Biochemist: Which surface of the bacterial phosphocarrier protein HPr does this nanobody cover?

The target sequence is MAERSVQIVNKHGLHARPAAEVVKAASRFKADITICRDDLEVNGKSIMGVMMLAAEFGATITLRATGPDADDALEALTTLVASRFGEA

The starting nanobody is ELQLVESGGGLVQAGGSLTVSCAASGRTSSIIVMGWSRQAPGKERELVAVIDNDGDTGYADTVKGRFTISRDNAKNTLYLQMNSLKPEDTAMYYCAARLRGSRGRVYWGQGTQVTVSG

The two are predicted to dock like this:
């Protein structure tokens, strides 16, 4: 299992469009992906789960991956978050 | 504080329909996402449907096509319409919401029991 914490840096946070980008990116990998915010853990390949995190600007989320491509999955997701999901 | 109160649960035959409701009061203007979770006996709580402030929805695969989440902003009420119910849908159904802010807290209602027989 690999794990990494990242901070949300886009102005409007993890709303529906960024949540969809997370699911799309995560779904490319074979690893089981879990995303955590404080008291909620969700399947990173589930749009309703990722939407429920609702992580706002400045919030920290933890990415966990288990599987053959776990490190690649974490790198892709970290890069996506750092790129602000293509938003401001 | 935000308060969430579920209602509308009950006993229903397999193949039947039921609507559960969640009345929100208090800091309702700060809500940024709402959803329904369920917990069957001996199982962990699982999200089944989510709706955000823009009205975009998401569903668990196990309920997609059968359940519809909706929200009445004038009444601050969240709904879950459940059709084609199966015995495996039997669970305590909980309303959940997150408020604007970086604390990450999820607010939960007390739940309403849905029991599907047959």
């Amino acid at each position: 299992m690999a794990e990494r914490s990242v901070q949300i840096v886009n102005k409007h946070g993890l709303h529906a469009r960024p949540a969809a980008e997370v699911v799309k990116a995560a779904s490319r990998f074979k690893a089981d992906i879990t995303i955590c915010r404080d008291d909620l853990e969700v399947n990173g390949k589930s749009i309703m789960g990722v939407m429920m995190l609702a992580a706002e600007f400045g919030a920290t989320i933890t990415l966990r991956a288990t599987g053959p491509d776990a490190d690649d999955a974490l790198e892709a997701l970290t890069t996506l978050v750092a790129s602000r999901f293509g938003e401001a | 504080e935000l308060q969430l109160v579920e209602s509308g649960g009950g006993l229903v035959q397999a193949g039947g329909s039921l609507t559960v409701s969640c009345a929100a009061s208090g800091r309702t203007s700060s809500i940024i996402v709402m959803g329904w979770s369920r917990q069957a006996p001996g199982k962990e709580r699982e999200l089944v449907a989510v709706i955000d402030n823009d009205g975009d929805t998401g569903y668990a695969d196990t309920v997609k096509g059968r359940f519809t989440i909706s929200r009445d902003n004038a009444k601050n009420t969240l709904y879950l319409q459940m059709n084609s119910l199966k015995p495996e849908d039997t669970a305590m159904y909980y309303c959940a919401a997150r408020l604007r802010g970086s604390r990450g807290r999820v607010y939960w209602g007390q739940g309403t029991q849905v029991t599907v027989s047959g």

Structural biologist: A hydrophobic helical patch around target M48, M51 and M52, bordered by charged R37, D38 and E56. Binder V33, L47 and V50 cover the methionines, while CDR3 reaches the border. Numbering is sequential along each chain, not by an antibody scheme. All structures and binding effects here are computed, not measured.

Biochemist: What do the swaps D54F and A96F do?

Structural biologist: Predicted affinity increases, making this the baseline. In CDR2, D54 has no steady partner, whereas F54 lies against target H12 and H15. In CDR3, F96 packs against target M52, which alanine only grazes. Both rings plausibly fill unused space, though their contributions aren't separated.

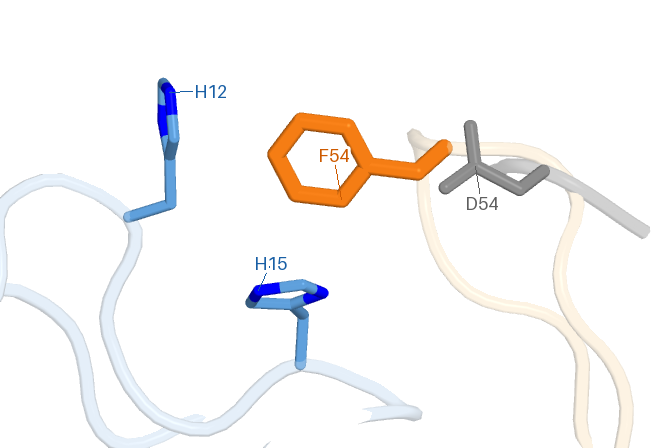
D54F beside target H12 and H15, with the old side chain gray, the new one orange and target residues blue. Each close-up shows one of several predicted models, with close polar atoms joined by dashes; some don't hold up in repeat predictions, and the text doesn't count them.

Biochemist: And R98Y with V106M, in CDR3?

Structural biologist: That mutant is a far poorer predicted binder. Binder R98 hydrogen-bonds to the backbone of target M52 and L53, and V106 rests on target L40 and M52. The mutant cannot be placed reliably, so its contacts are unknown.

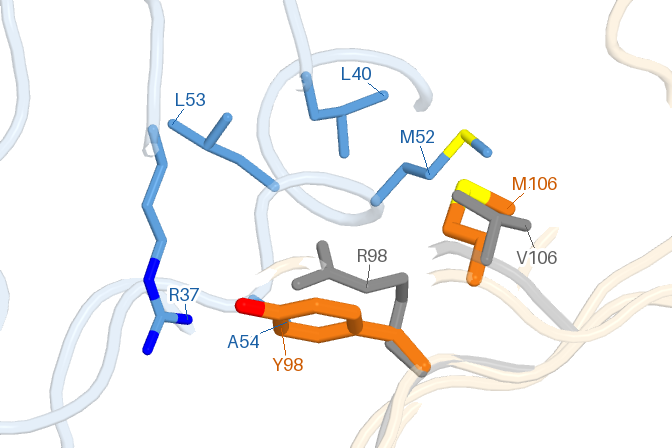
R98Y and V106M overlaid on the baseline pose, near target L40, M52 and L53.

Biochemist: What about R98F with G101A?

Structural biologist: Predicted affinity is much lower, with no trustworthy pose. Phenylalanine cannot supply arginine's side-chain hydrogen bonds. Alanine might also distort the loop where binder G101 bonds through its backbone to target E56.

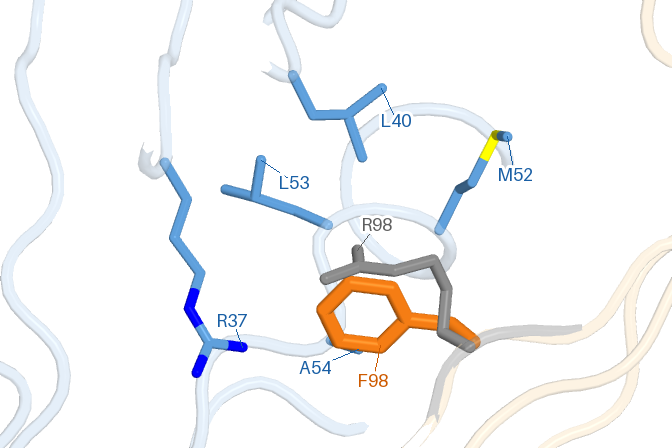
R98F superimposed on the baseline pose, near target R37, M52 and L53.

Biochemist: How do F96I and R98L fare?

Structural biologist: They are predicted to weaken binding. Both new side chains touch target M52, but the arginine's hydrogen bonds disappear, and binder W108 loses that methionine. Removing a positive charge near target R37 apparently doesn't compensate.

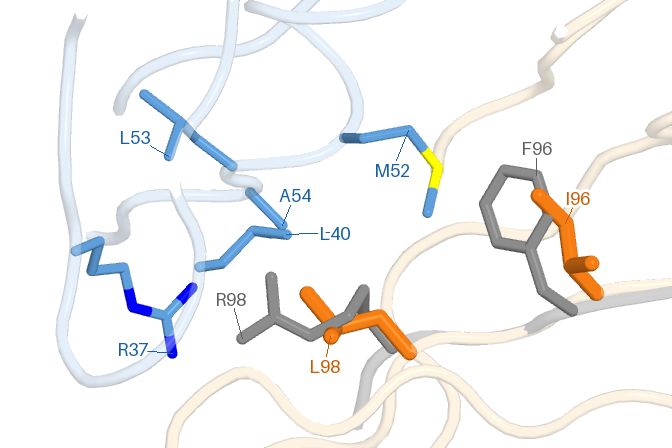
F96I and R98L with target R37, M52 and L53.

Biochemist: In CDR2, what happens with V50Y and G58V?

Structural biologist: Predicted affinity decreases sharply. Binder V50 sits against target M48 and M51, which G58 just brushes. Larger residues may crowd this helix, but there is no dependable pose to confirm it.

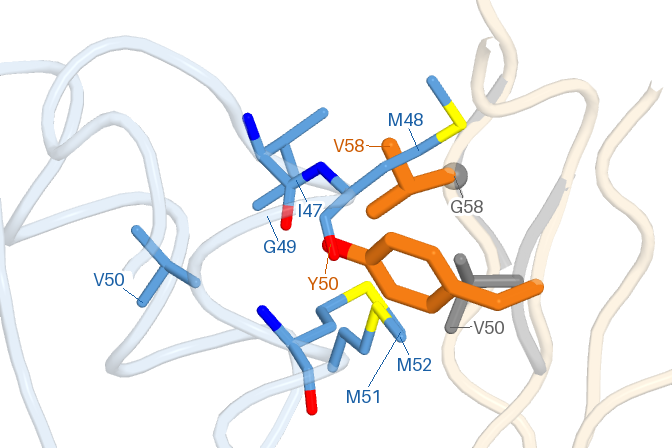
V50Y and G58V overlaid on the baseline pose, beside target M48 and M51.

Biochemist: And Y59M with G104S?

Structural biologist: This is a better predicted binder and becomes the baseline. Binder position 59 only grazes target M48 either way. In CDR3, G104 skims the charged border, whereas S104 rests against target D39, and binder R103 gains contact with target D38. That suggests the serine matters, without isolating it.

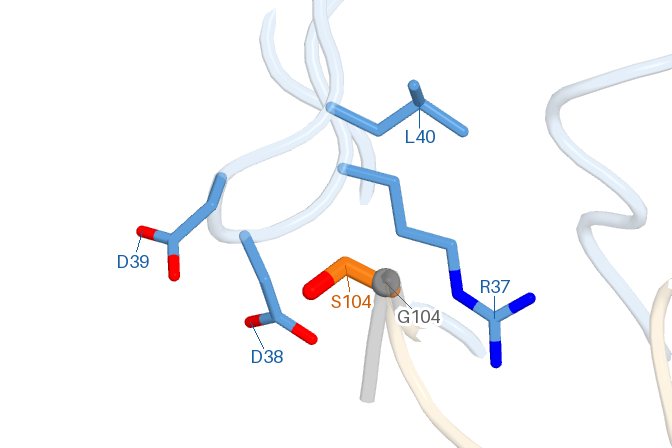
G104S beside target R37, D38, D39 and L40.

Biochemist: What follows from D52V and G101Y?

Structural biologist: Much lower predicted affinity, and no reliable placement. In CDR2, D52 hydrogen-bonds to the backbone of target A16 and touches M51. Valine's side chain cannot make that bond, and tyrosine may not fit the loop shape glycine allows.

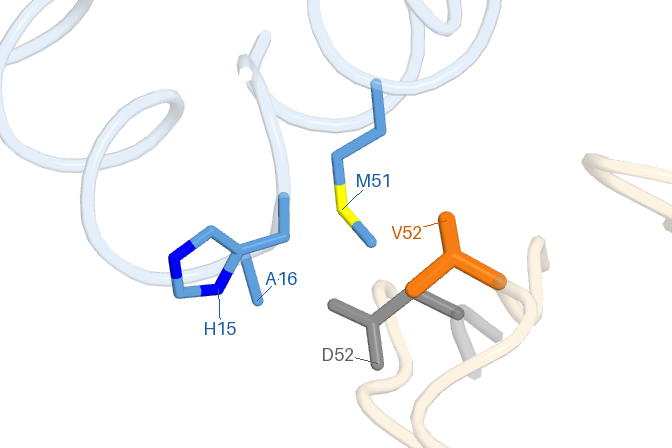
D52V with target H15, A16 and M51.

Biochemist: How about D56R with G58L?

Structural biologist: The pair is predicted to weaken binding greatly. Binder D56 lies against target A16, and G58 is close to target I47, M48 and M51. This stretch of CDR2 may lack room for long side chains, although the mutant's pose is unresolved.

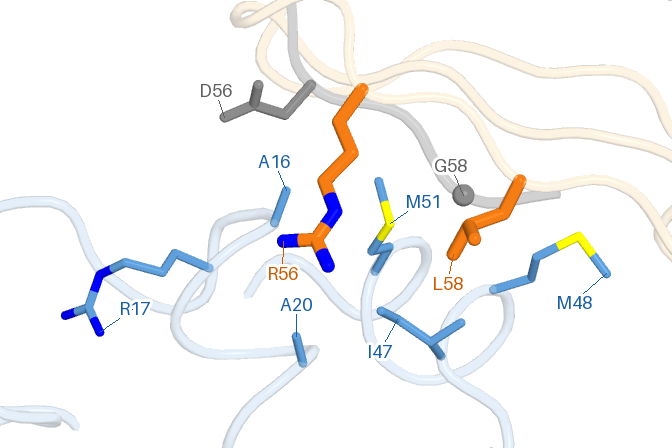
D56R and G58L near target A16, I47, M48 and M51.

Biochemist: Suppose F54D and M59Y restore those starting residues?

Structural biologist: Predicted affinity decreases. Binder position 59 still hardly meets target M48, while D54 keeps only a glancing contact with target H15 in place of the ring's packing against both histidines. That supports a role for F54, which stays.

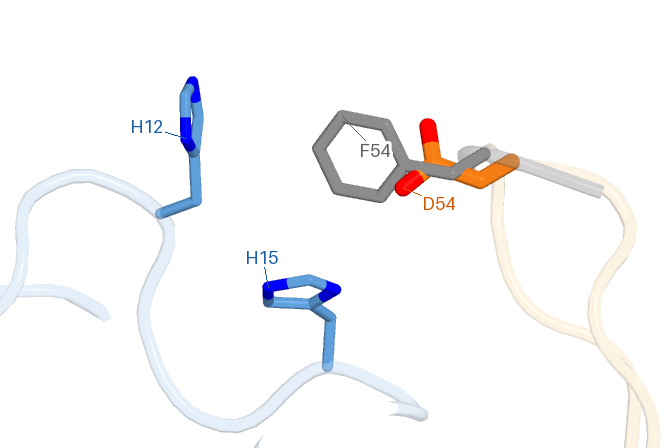
F54D beside target H12 and H15.

Biochemist: What do V50D and R98Y give?

Structural biologist: A far poorer predicted binder, in a different pose. Binder position 50 leaves target M48 and M51 for A16 and a salt bridge with R17. Binder Y98 lies against target H15, A16, M51 and A54. A charge probably suits the methionine patch badly, and R98's original hydrogen bonds are gone too.

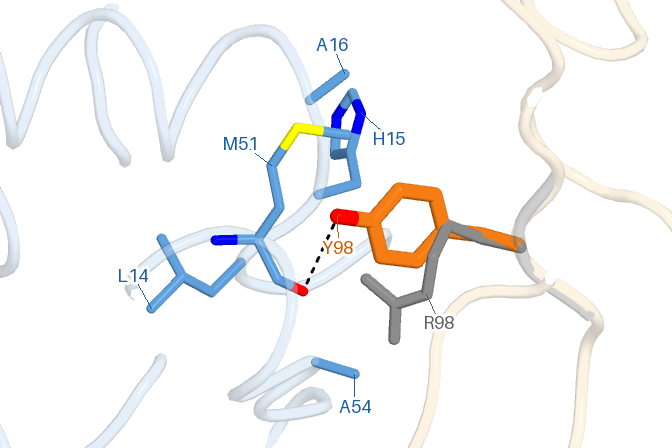
R98Y near target H15, A16, M51 and A54, with the baseline laid onto the mutant's pose.

Biochemist: And F96A with S104T?

Structural biologist: Predicted affinity decreases steeply. Binder A96 scarcely reaches target M52, T104 gives up serine's contact with target D39, and binder R103 loses its salt bridge to target D38. Both the patch and the border are disturbed, so either swap could be responsible.

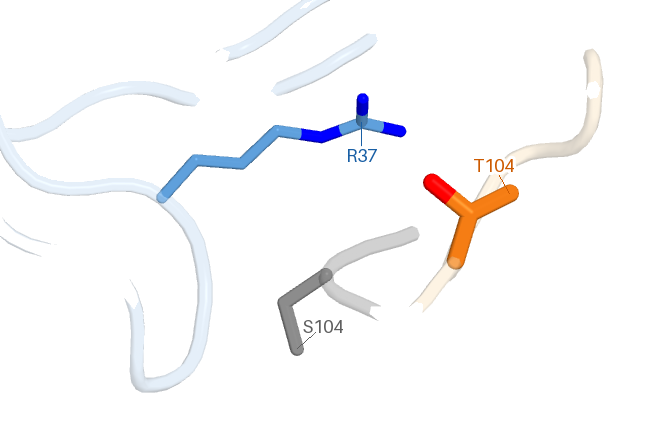
S104T near target R37, with the baseline laid onto the mutant's pose.

Biochemist: What about histidines, D52H and G101H?

Structural biologist: Predicted affinity is lower. Binder H52 meets target H15 instead of A16 and M51, while H101 loses glycine's backbone bond to target E56. New contacts elsewhere, including a salt bridge from binder R100 to E56, seem insufficient to offset this.

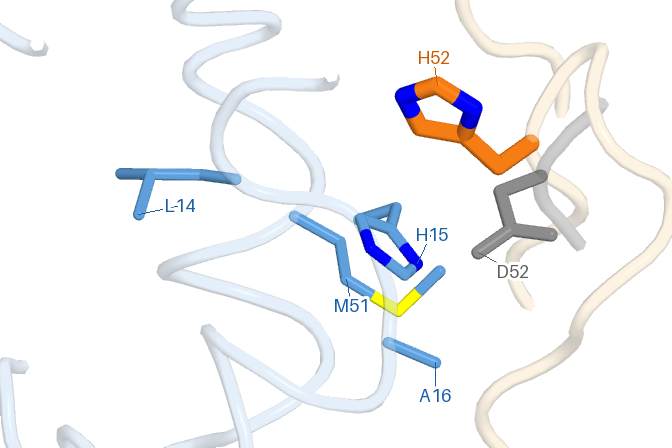
D52H among target H15, A16 and M51.

Biochemist: How does V33E with D56Y compare?

Structural biologist: It is a much poorer predicted binder, with no convincing pose. V33 in CDR1 touches target M51, so glutamate would bring charge against a nonpolar surface. Tyrosine also adds bulk beside target A16. Either might be costly.

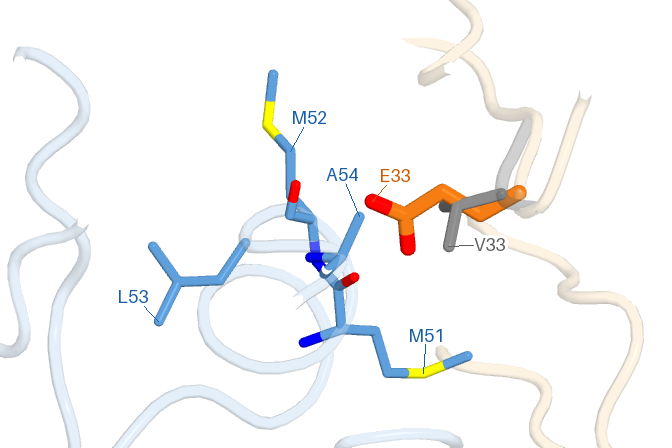
V33E overlaid on the baseline pose, near target M51, M52 and A54.

Biochemist: And I32M with R98F?

Structural biologist: Together they are predicted to weaken binding severely. I32 in CDR1 and R98 both contact target A54, but the mutant's contacts are uncertain. Every mutant replacing R98 fares worse, which points to its hydrogen bonds, though it is never swapped alone.

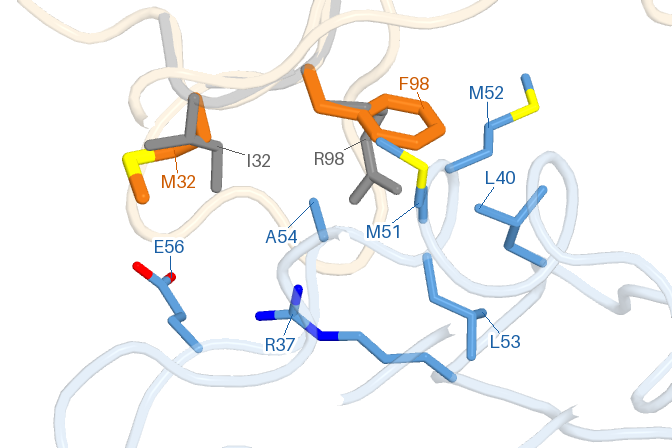
I32M and R98F superimposed on the baseline pose, beside target M52, L53 and A54.

Biochemist: What happens with D52S and D56Y?

Structural biologist: Predicted affinity is far lower. Binder Y56 packs against target A16 and M51, but the shorter S52 hardly reaches them and lacks aspartate's bond to the A16 backbone. Binder F54 also loses target H12, so the added packing may come at the expense of CDR2's fit.

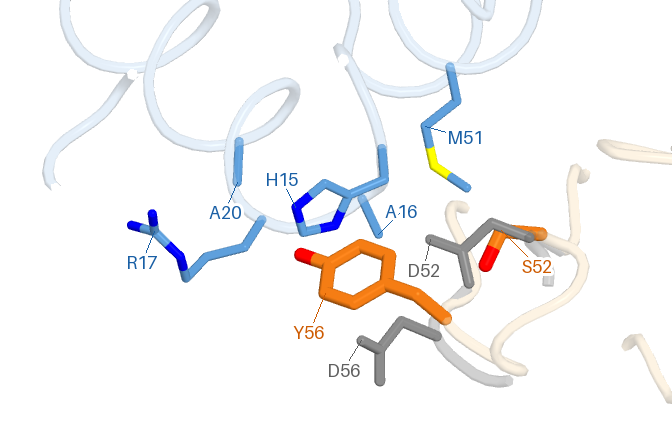
D52S and D56Y with target H15, A16 and M51.

Biochemist: And D56G with R100L?

Structural biologist: These are predicted to strengthen binding, and both join the baseline. Binder G56 touches target A16 more lightly than aspartate, while L100 in CDR3 packs against target E56, which arginine only grazes. The backbone of binder R103 now hydrogen-bonds to target R37, and S104 to target D39, although G101 loses its bond to E56. The loops may settle better, but neither swap can take sole credit.

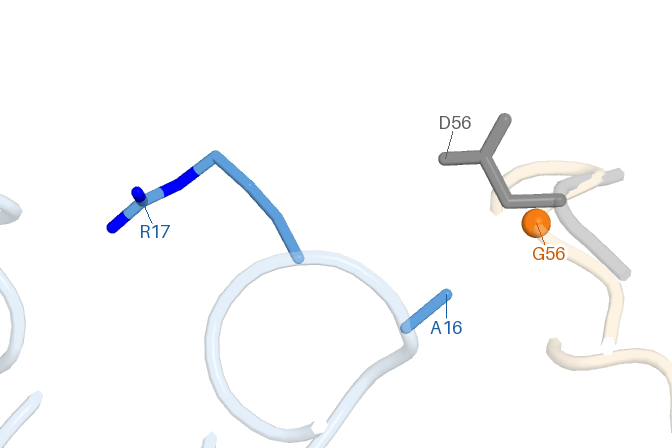
D56G beside target A16 and R17.

Biochemist: Which design is best overall?

Structural biologist: That mutant, a far better predicted binder than the start, with a confidently modelled interface. It carries D54F, D56G, Y59M, A96F, R100L and G104S.

Its sequence is ELQLVESGGGLVQAGGSLTVSCAASGRTSSIIVMGWSRQAPGKERELVAVIDNFGGTGMADTVKGRFTISRDNAKNTLYLQMNSLKPEDTAMYYCFARLLGSRSRVYWGQGTQVTVSG

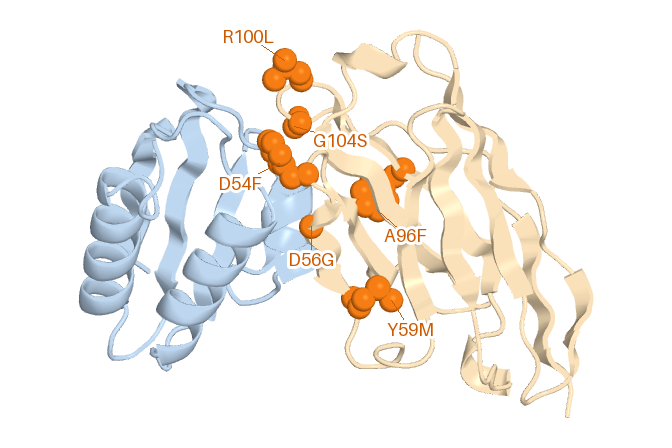
The final complex, with the target pale blue, the binder pale orange and side chains that differ from the start as orange spheres.

Biochemist: So what does this target want from a binder?

Structural biologist: The predictions favor nonpolar cover for its methionines, from binder L47, V50, F96, V106 and W108, plus an aromatic ring at binder 54 against target H12 and H15. They favor keeping binder D52 and R98 to hydrogen-bond with the target backbone. At the border, the preferred design sets binder R103 against target R37 and D38, a small hydroxyl at 104 against target D39, and leucine at 100 against target E56. The contacts give no clear role to binder M59.

Because the swaps come in pairs, individual preferences remain inferences. Still, the predictions argue against acidic residues at binder 33 or 50, bulky ones at 56, 58 or 101, shrinking F96, and trading the hydrogen bonds of D52 or R98 for hydrophobic contact.